# DUF262 domain-containing protein: single swaps in a nanobody binder

Target, a DUF262 domain-containing protein (possibly one domain of it): MKEKAYCLDGYQRLAVAVVKQAVTDYEIALKKLKRNRKDIWASQMRNDCERFFEDEISMYTDIDGKAIMSAIKKRVGW

Starting nanobody, numbered sequentially along the chain: QVQLQESGGGLVQPGGSLRLSCAASGTTLSDVWVGWYRQAPGKERELVASIFFNGLTFYAESVEGRFTISRDNVKNTLYLQMNSLKPEDTAMYYCRDQDTGSWGQGTQVTVSS

Backbone model:
Amino acid sequence: MKEKAYCLDGYQRLAVAVVKQAVTDYEIALKKLKRNRKDIWASQMRNDCERFFEDEISMYTDIDGKAIMSAIKKRVGW
Amino acid sequence: QVQLQESGGGLVQPGGSLRLSCAASGTTLSDVWVGWYRQAPGKERELVASIFFNGLTFYAESVEGRFTISRDNVKNTLYLQMNSLKPEDTAMYYCRDQDTGSWGQGTQVTVSS
């Protein structure tokens, strides 16, 4: 049924924006923590992003949040 | 309106290589989240590889180390380099724009002795 796809079109664009922001924030947080393991702001951001990827991301995309976290960690050298 | 056209599929022997292309219009691939999916007969469509707008890539475990996703921003084309192909890689391969949910029509890859 195309009705479901139509209703999801605006939601899809918003959902992608949410995921893109979480990816960006997580990468920044990990980079900051590599430089300073005691950075409280970056530590809180890391925790928030990991909770999002583990618990919430399926509401926004069919891509596995654990795969995303692993790829970001690899890129950062975590 | 986003249009995606896959090409480059074919018949190849195990251990061989193929490069798939996805030419895009109506979207700029460097600005979006885009990837490759595949569907073998009788199975659900699965993610193979994806590239984010910022160049971050990720791969399904079954293809990591063998497949490489990339894009050419001048040609507005997404690529999938597939090396060390196995019979289990046989599937219809689809390009998908994750930002809009749009799919291409697919290109067949068959790996057989």

The structures and binding effects below are all computed, and however plausible they look, they are predictions and not measurements.

## L56H

With L56H, predicted binding deteriorates versus the incumbent, which is still the starting design. Binder residue 56 sits in CDR2, where L56 rests against the target's A71, I72 and R75. With H56 the model no longer settles on a placement it trusts, so there are no dependable new contacts to compare. A likely factor is polarity: histidine is less greasy than leucine, and A71 and I72 offer a mostly greasy surface. L56 stays.

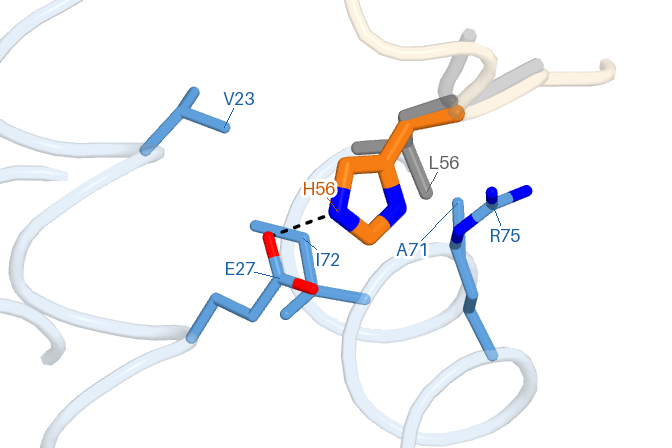
Close-up of the L56H swap, with the old side chain in gray, the new one in orange and the target's V23, E27, A71, I72 and R75 in blue. Dashes in these pictures mark polar contacts in a single prediction; the text goes by what most predictions agree on, which may be fewer bonds.

## T100H

The T100H mutant is predicted to be no different from the incumbent in binding. Binder residue 100 is in CDR3, at the edge of the interface. T100 only grazes the target's Q12, and H100 does the same. The unchanged contact fits the unchanged outcome: a side chain with so little to do here probably has little influence. T100 is kept.

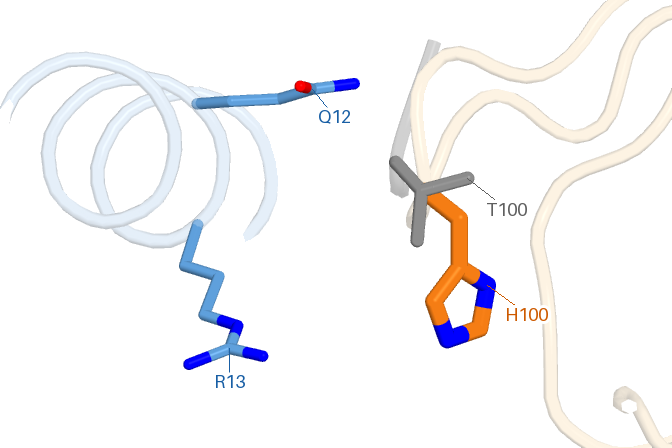
Close-up of the T100H swap near the target's Q12 and R13.

## Q98Y

In the presence of Q98Y, predicted binding to the target appears unaffected. Q98 lies in CDR3 and hydrogen-bonds to the target's Q12 through its backbone. Y98 keeps that bond, since a backbone contact can survive a change of side chain, and its ring also reaches the target's I63. The added greasy contact brings no predicted gain, and the contacts don't say why. Q98 remains in the incumbent.

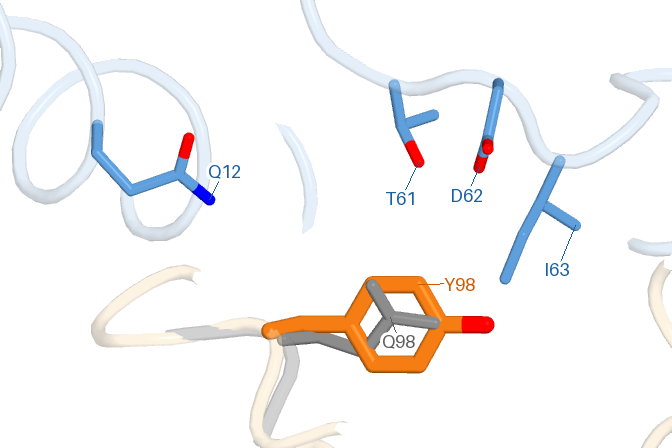
Close-up of the Q98Y swap, with the target's Q12, T61, D62 and I63.

## D31Q

The prediction places D31Q level with the incumbent. D31 belongs to CDR1 and comes only loosely near the target's K20. Q31 sits in much the same way, without the negative charge. Elsewhere, the binder's F52 now lies against K20 and its F58 against the target's A71, with no net benefit. The charge of D31 probably counts for little here, as it forms no salt bridge with K20 in this design. D31 stays.

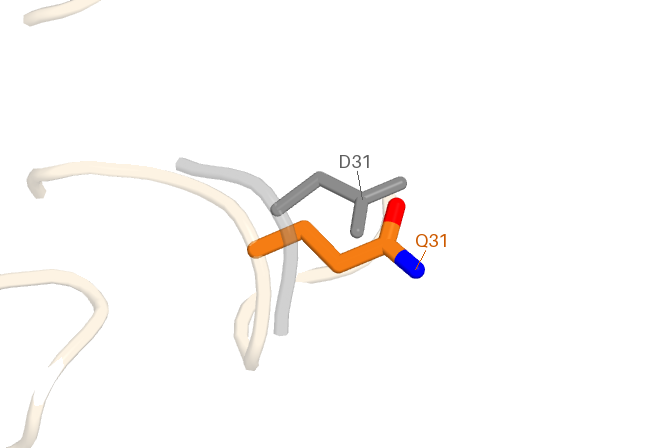
Close-up of the D31Q swap, where no target residue is close enough to be drawn.

## N54D

According to the prediction, the N54D mutant binds the target no differently from the incumbent. N54, in CDR2, makes a backbone hydrogen bond to the target's R75. D54 forms a salt bridge with R75 instead, but its negative charge also sits close to the target's E27, which is negative too. Attraction to one and repulsion from the other may roughly cancel. The binder's F52 and F58 also pick up contacts, with K20 and A71 of the target. N54 is retained.

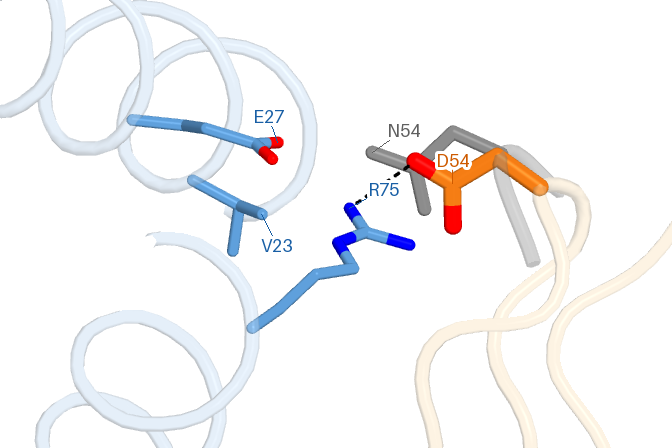
Close-up of the N54D swap, with the target's V23, E27 and R75.

## N54L

With N54L, predicted binding deteriorates versus the incumbent. This is the same CDR2 position, where N54 offers its backbone to the target's R75. L54 leaves the model without a placement it can stand behind, so the fate of that hydrogen bond is unknown. Leucine is greasy, while the nearby E27 and R75 are charged, and that mismatch may be part of the trouble. The incumbent keeps N54.

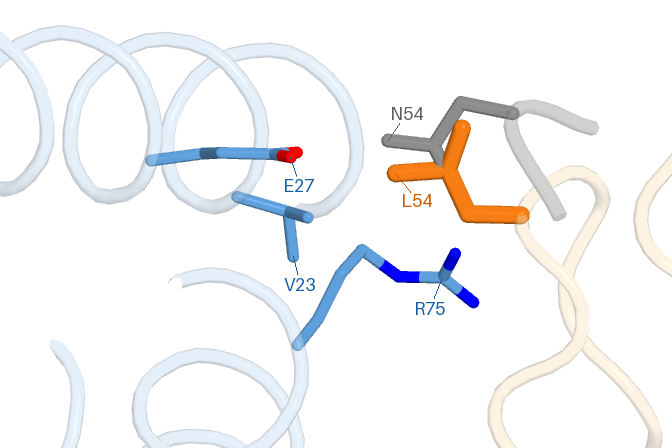
Close-up of the N54L swap, with the target's V23, E27 and R75.

## N54F

The N54F mutant is predicted to be a weaker binder than the incumbent. Phenylalanine replaces the polar N54 with a large, greasy ring beside the same charged target residues, E27 and R75. Again the modelled complex is too uncertain to read contacts from, and the backbone bond to R75 can't be confirmed. As with leucine, the loss of polarity is a plausible reason. N54 stays.

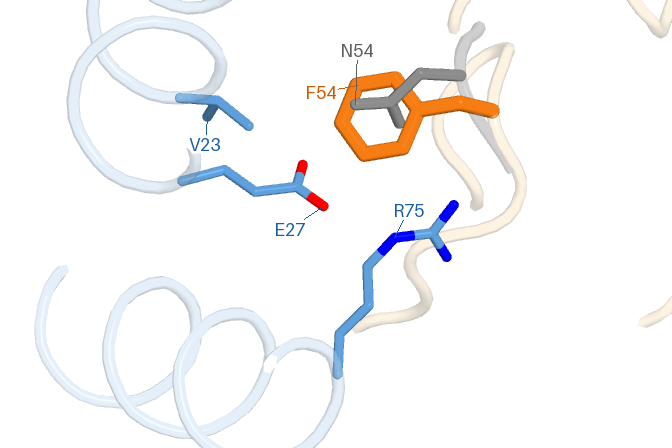
Close-up of the N54F swap in the starting design, with the target's V23, E27 and R75.

## D99E

In the presence of D99E, predicted binding to the target appears unaffected. D99 sits in CDR3 and forms a salt bridge with the target's K20. E99 carries the same negative charge on a slightly longer side chain and keeps the salt bridge, which probably explains the even result. Small shifts appear elsewhere: the binder's W33 touches the target's V16, and its L47 touches D62. D99 is kept.

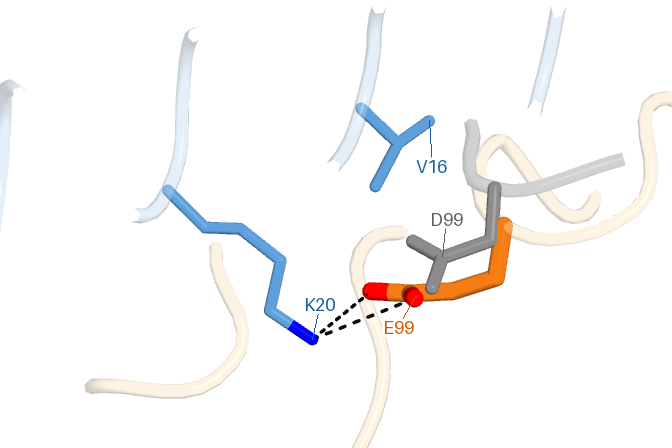
Close-up of the D99E swap, with the target's V16 and K20.

## W33L

The prediction places W33L above the incumbent. In CDR1, W33 spreads its large ring system over the target's V19, T61, I63 and I68. L33 covers a different and smaller patch, V16 and I63. The contact list alone therefore doesn't account for the gain. One possibility is that a compact greasy side chain suits these aliphatic neighbors better than a bulky aromatic one. W33L is carried forward, and the design with L33 is the new incumbent.

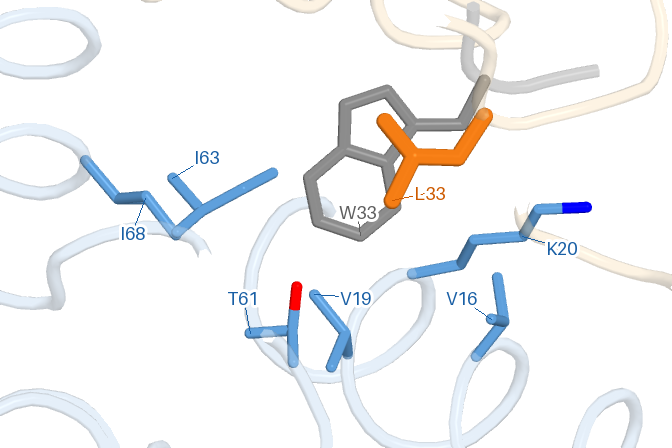
Close-up of the W33L swap, with the target's V16, V19, K20, T61, I63 and I68.

## G101H

According to the prediction, the G101H mutant binds the target much worse than the incumbent. G101 is near the end of CDR3 and just brushes the target's Q12. H101 puts a sizeable ring where there was no side chain at all, and the model loses confidence in how the two proteins fit together. Added bulk is the likeliest culprit, though without a trusted complex that remains a guess. G101 stays.

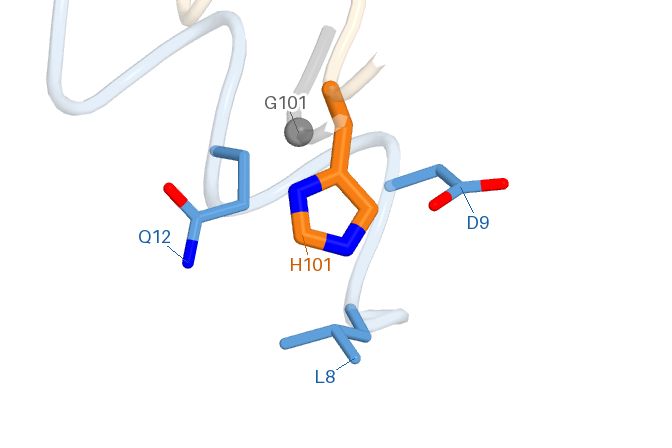
Close-up of the G101H swap, with the target's L8, D9 and Q12.

## N54F alongside L33

With N54F introduced next to L33, predicted binding deteriorates sharply versus the incumbent. The CDR2 residue N54 still gives a backbone hydrogen bond to the target's R75 in the parent, and F54 again yields no placement worth trusting. The drop is larger than the one N54F shows in the starting design, but the comparison is now with a stronger parent. A greasy ring beside the charged E27 and R75 remains a reasonable explanation. N54 is kept.

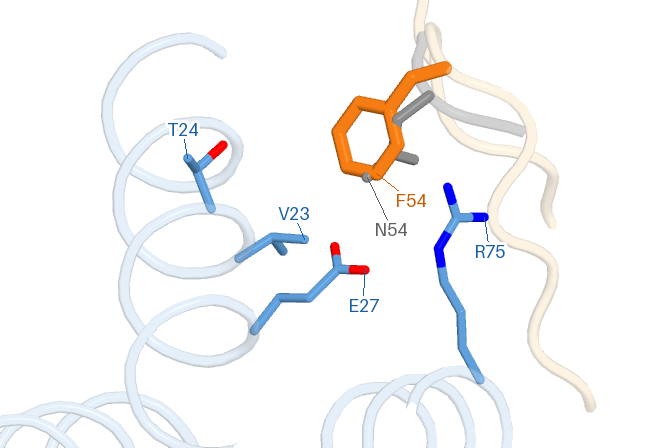
Close-up of the N54F swap in the design carrying L33, with the target's V23, T24, E27 and R75.

## F53D

The F53D mutant is predicted to be a much stronger binder than the incumbent. F53, in CDR2, lies against the target's K20. D53 stays against the same lysine but trades a greasy ring for a negative charge. No salt bridge is modelled between them, so the gain can't be pinned on one. Still, an acid near a lysine is a more natural partner than a phenylalanine, and general charge attraction may help. F53D is carried forward, and the incumbent now has L33 and D53.

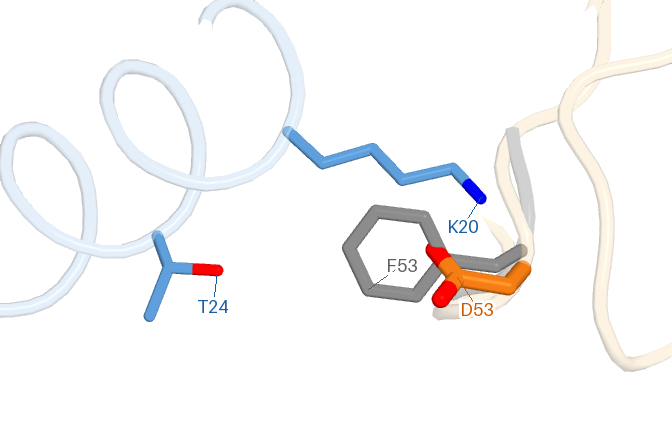
Close-up of the F53D swap, with the target's K20 and T24.

## L56Y

In the presence of L56Y, predicted binding to the target appears greatly diminished. L56 in CDR2 rests against the target's A71, I72 and R75. Y56 keeps all of those, adds V23 and E27, and hydrogen-bonds to E27. The binder's F58 also gains I68 and A71. On contacts alone this should look like an improvement, so they don't explain the loss. The larger ring may carry a cost that a contact list misses. L56 stays.

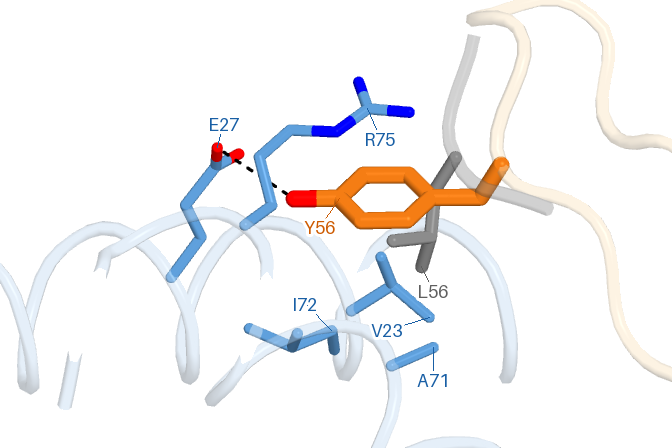
Close-up of the L56Y swap, with the target's V23, E27, A71, I72 and R75.

## F58V

The prediction places F58V far above the incumbent. F58, at the end of CDR2, touches the target's I63 and A67. V58 holds on to both and also reaches I68. A plausible reading is that a small aliphatic side chain suits this small, aliphatic patch better than a broad aromatic ring. F58V is carried forward, so the incumbent now combines L33, D53 and V58.

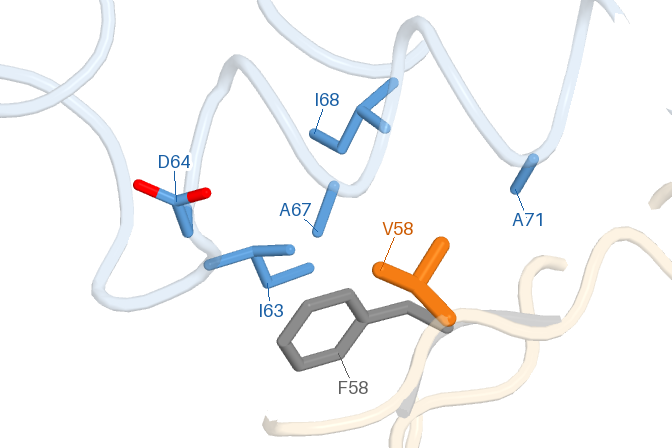
Close-up of the F58V swap, with the target's I63, D64, A67, I68 and A71.

## G55V

According to the prediction, the G55V mutant binds the target far worse than the incumbent. G55 is a CDR2 residue that hardly meets the target's R75, and V55 makes fuller contact with it. The binder's D53 also gains a salt bridge with K20, V32 reaches V16, and F52 touches K20. Against that, D31 loses its backbone hydrogen bond to K20, and S50 and F52 both let go of I63. A side chain where glycine had none may push the loop out of its preferred arrangement. G55 remains.

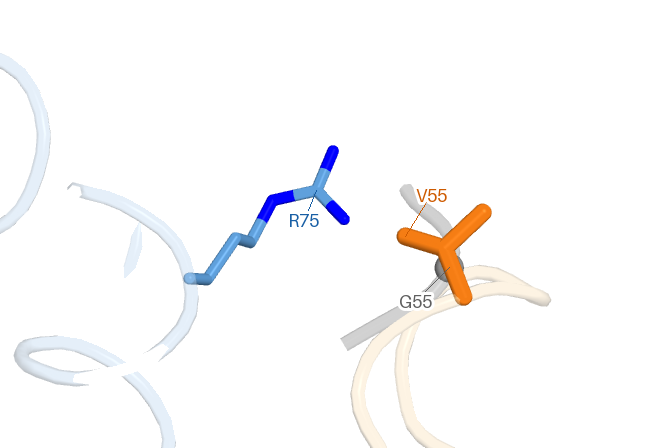
Close-up of the G55V swap beside the target's R75.

## R96N

With R96N, predicted binding holds steady versus the incumbent. R96, in CDR3, forms a salt bridge with the target's D62. N96 has no positive charge to offer and finds no lasting contact of its own. Nearby, the binder's Q98 gives up its backbone hydrogen bond to Q12 and makes a hydrogen bond to the target's T61 instead. The even outcome suggests that the salt bridge contributes little net binding in this design. R96 is kept.

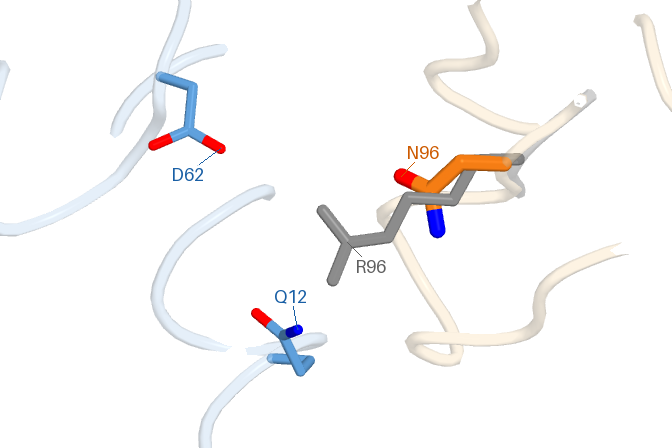
Close-up of the R96N swap, with the target's Q12 and D62.

## F52L

The F52L mutant is predicted to be a weaker binder than the incumbent. The CDR2 residue F52 covers the target's V19, V23 and I63, while L52 holds only V23. Around it, D31 and Q98 lose their backbone hydrogen bonds to K20 and Q12, and D99 loses its salt bridge with K20. New contacts from V32 to V16 and K20, and a salt bridge from D53 to K20, don't make up for this. Leucine is probably too small to cover the same greasy surface. F52 stays.

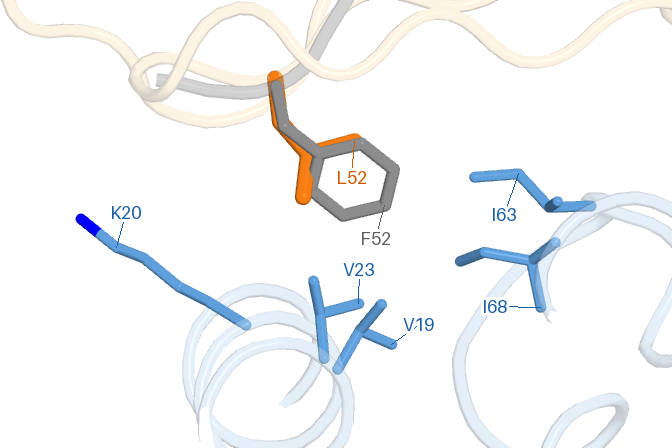
Close-up of the F52L swap, with the target's V19, K20, V23, I63 and I68.

## G55L

In the presence of G55L, predicted binding to the target appears severely diminished. L55 meets the target's R75 as lightly as G55 does, so the trouble isn't visible at the contact itself. D31 exchanges its backbone hydrogen bond to K20 for a salt bridge with it, L33 adds V19, and Q98 forms a hydrogen bond to Q12. Meanwhile L47 loses D62 and F52 loses I63. As with valine, bulk in place of glycine is the likely problem. G55 is retained.

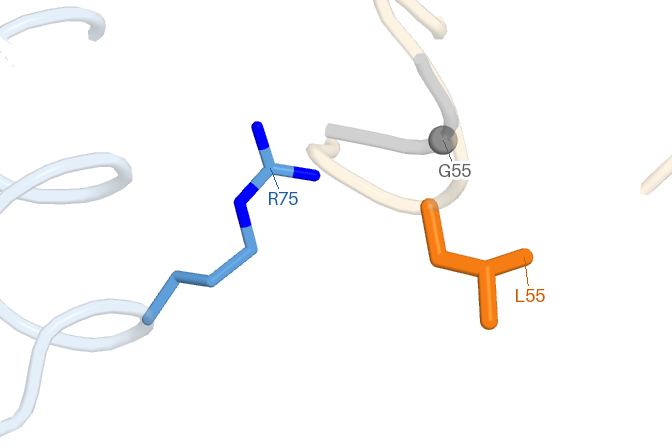
Close-up of the G55L swap beside the target's R75.

## T100Q

The prediction places T100Q level with the incumbent. T100, in CDR3, skims the target's D9, Q12 and R13, and the longer, polar Q100 does no more. The binder's F52 picks up K20, without visible benefit. Light contact before and after probably means light influence. T100 stays.

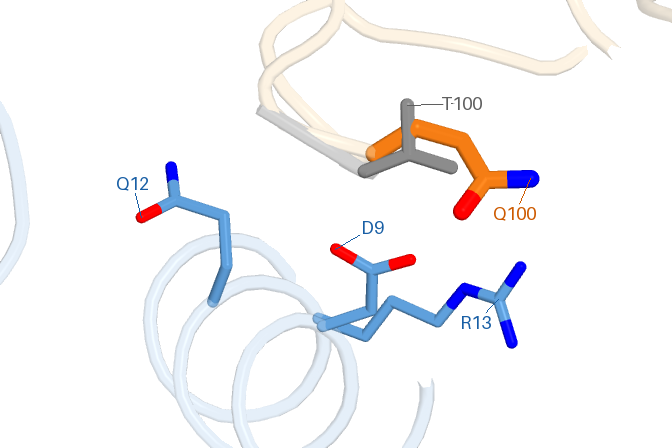
Close-up of the T100Q swap, with the target's D9, Q12 and R13.

## The final design

The best design overall is the one carrying W33L, F53D and F58V, and it is predicted to bind far better than the starting nanobody. Its modelled interface is confident.

Final nanobody: QVQLQESGGGLVQPGGSLRLSCAASGTTLSDVLVGWYRQAPGKERELVASIFDNGLTVYAESVEGRFTISRDNVKNTLYLQMNSLKPEDTAMYYCRDQDTGSWGQGTQVTVSS

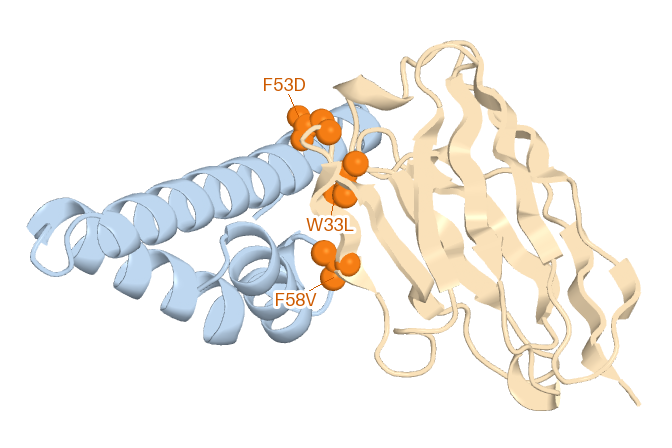
The whole final complex, with the target in pale blue, the binder in pale orange and the swapped side chains L33, D53 and V58 as orange spheres.

## What this target wants from a binder

The predictions favor a compact, greasy center. Binder positions 33 and 58 do best with small aliphatic side chains, leucine and valine, against the target's V16, I63, A67 and I68. Smaller isn't always better, though: position 52 prefers phenylalanine to leucine over V19, V23 and I63. Position 56 favors leucine beside A71, I72 and R75, as both histidine and tyrosine lose ground there.

Around the target's K20, acids look right. Aspartate clearly beats phenylalanine at position 53, and position 99 accepts aspartate or glutamate with its salt bridge intact. Position 54, near E27 and R75, tolerates asparagine or aspartate but not leucine or phenylalanine.

The predictions warn against filling glycines 55 and 101. Every side chain tried there costs a great deal, even when it adds a contact. Positions 31, 98 and 100 are more forgiving, and so is 96, despite its salt bridge with D62. Y37, L47 and S50 also touch the target, but no swap tests them.

A final caution is that a longer contact list doesn't guarantee stronger predicted binding: L56Y gains contacts and falls well behind, while W33L gives some up and moves ahead.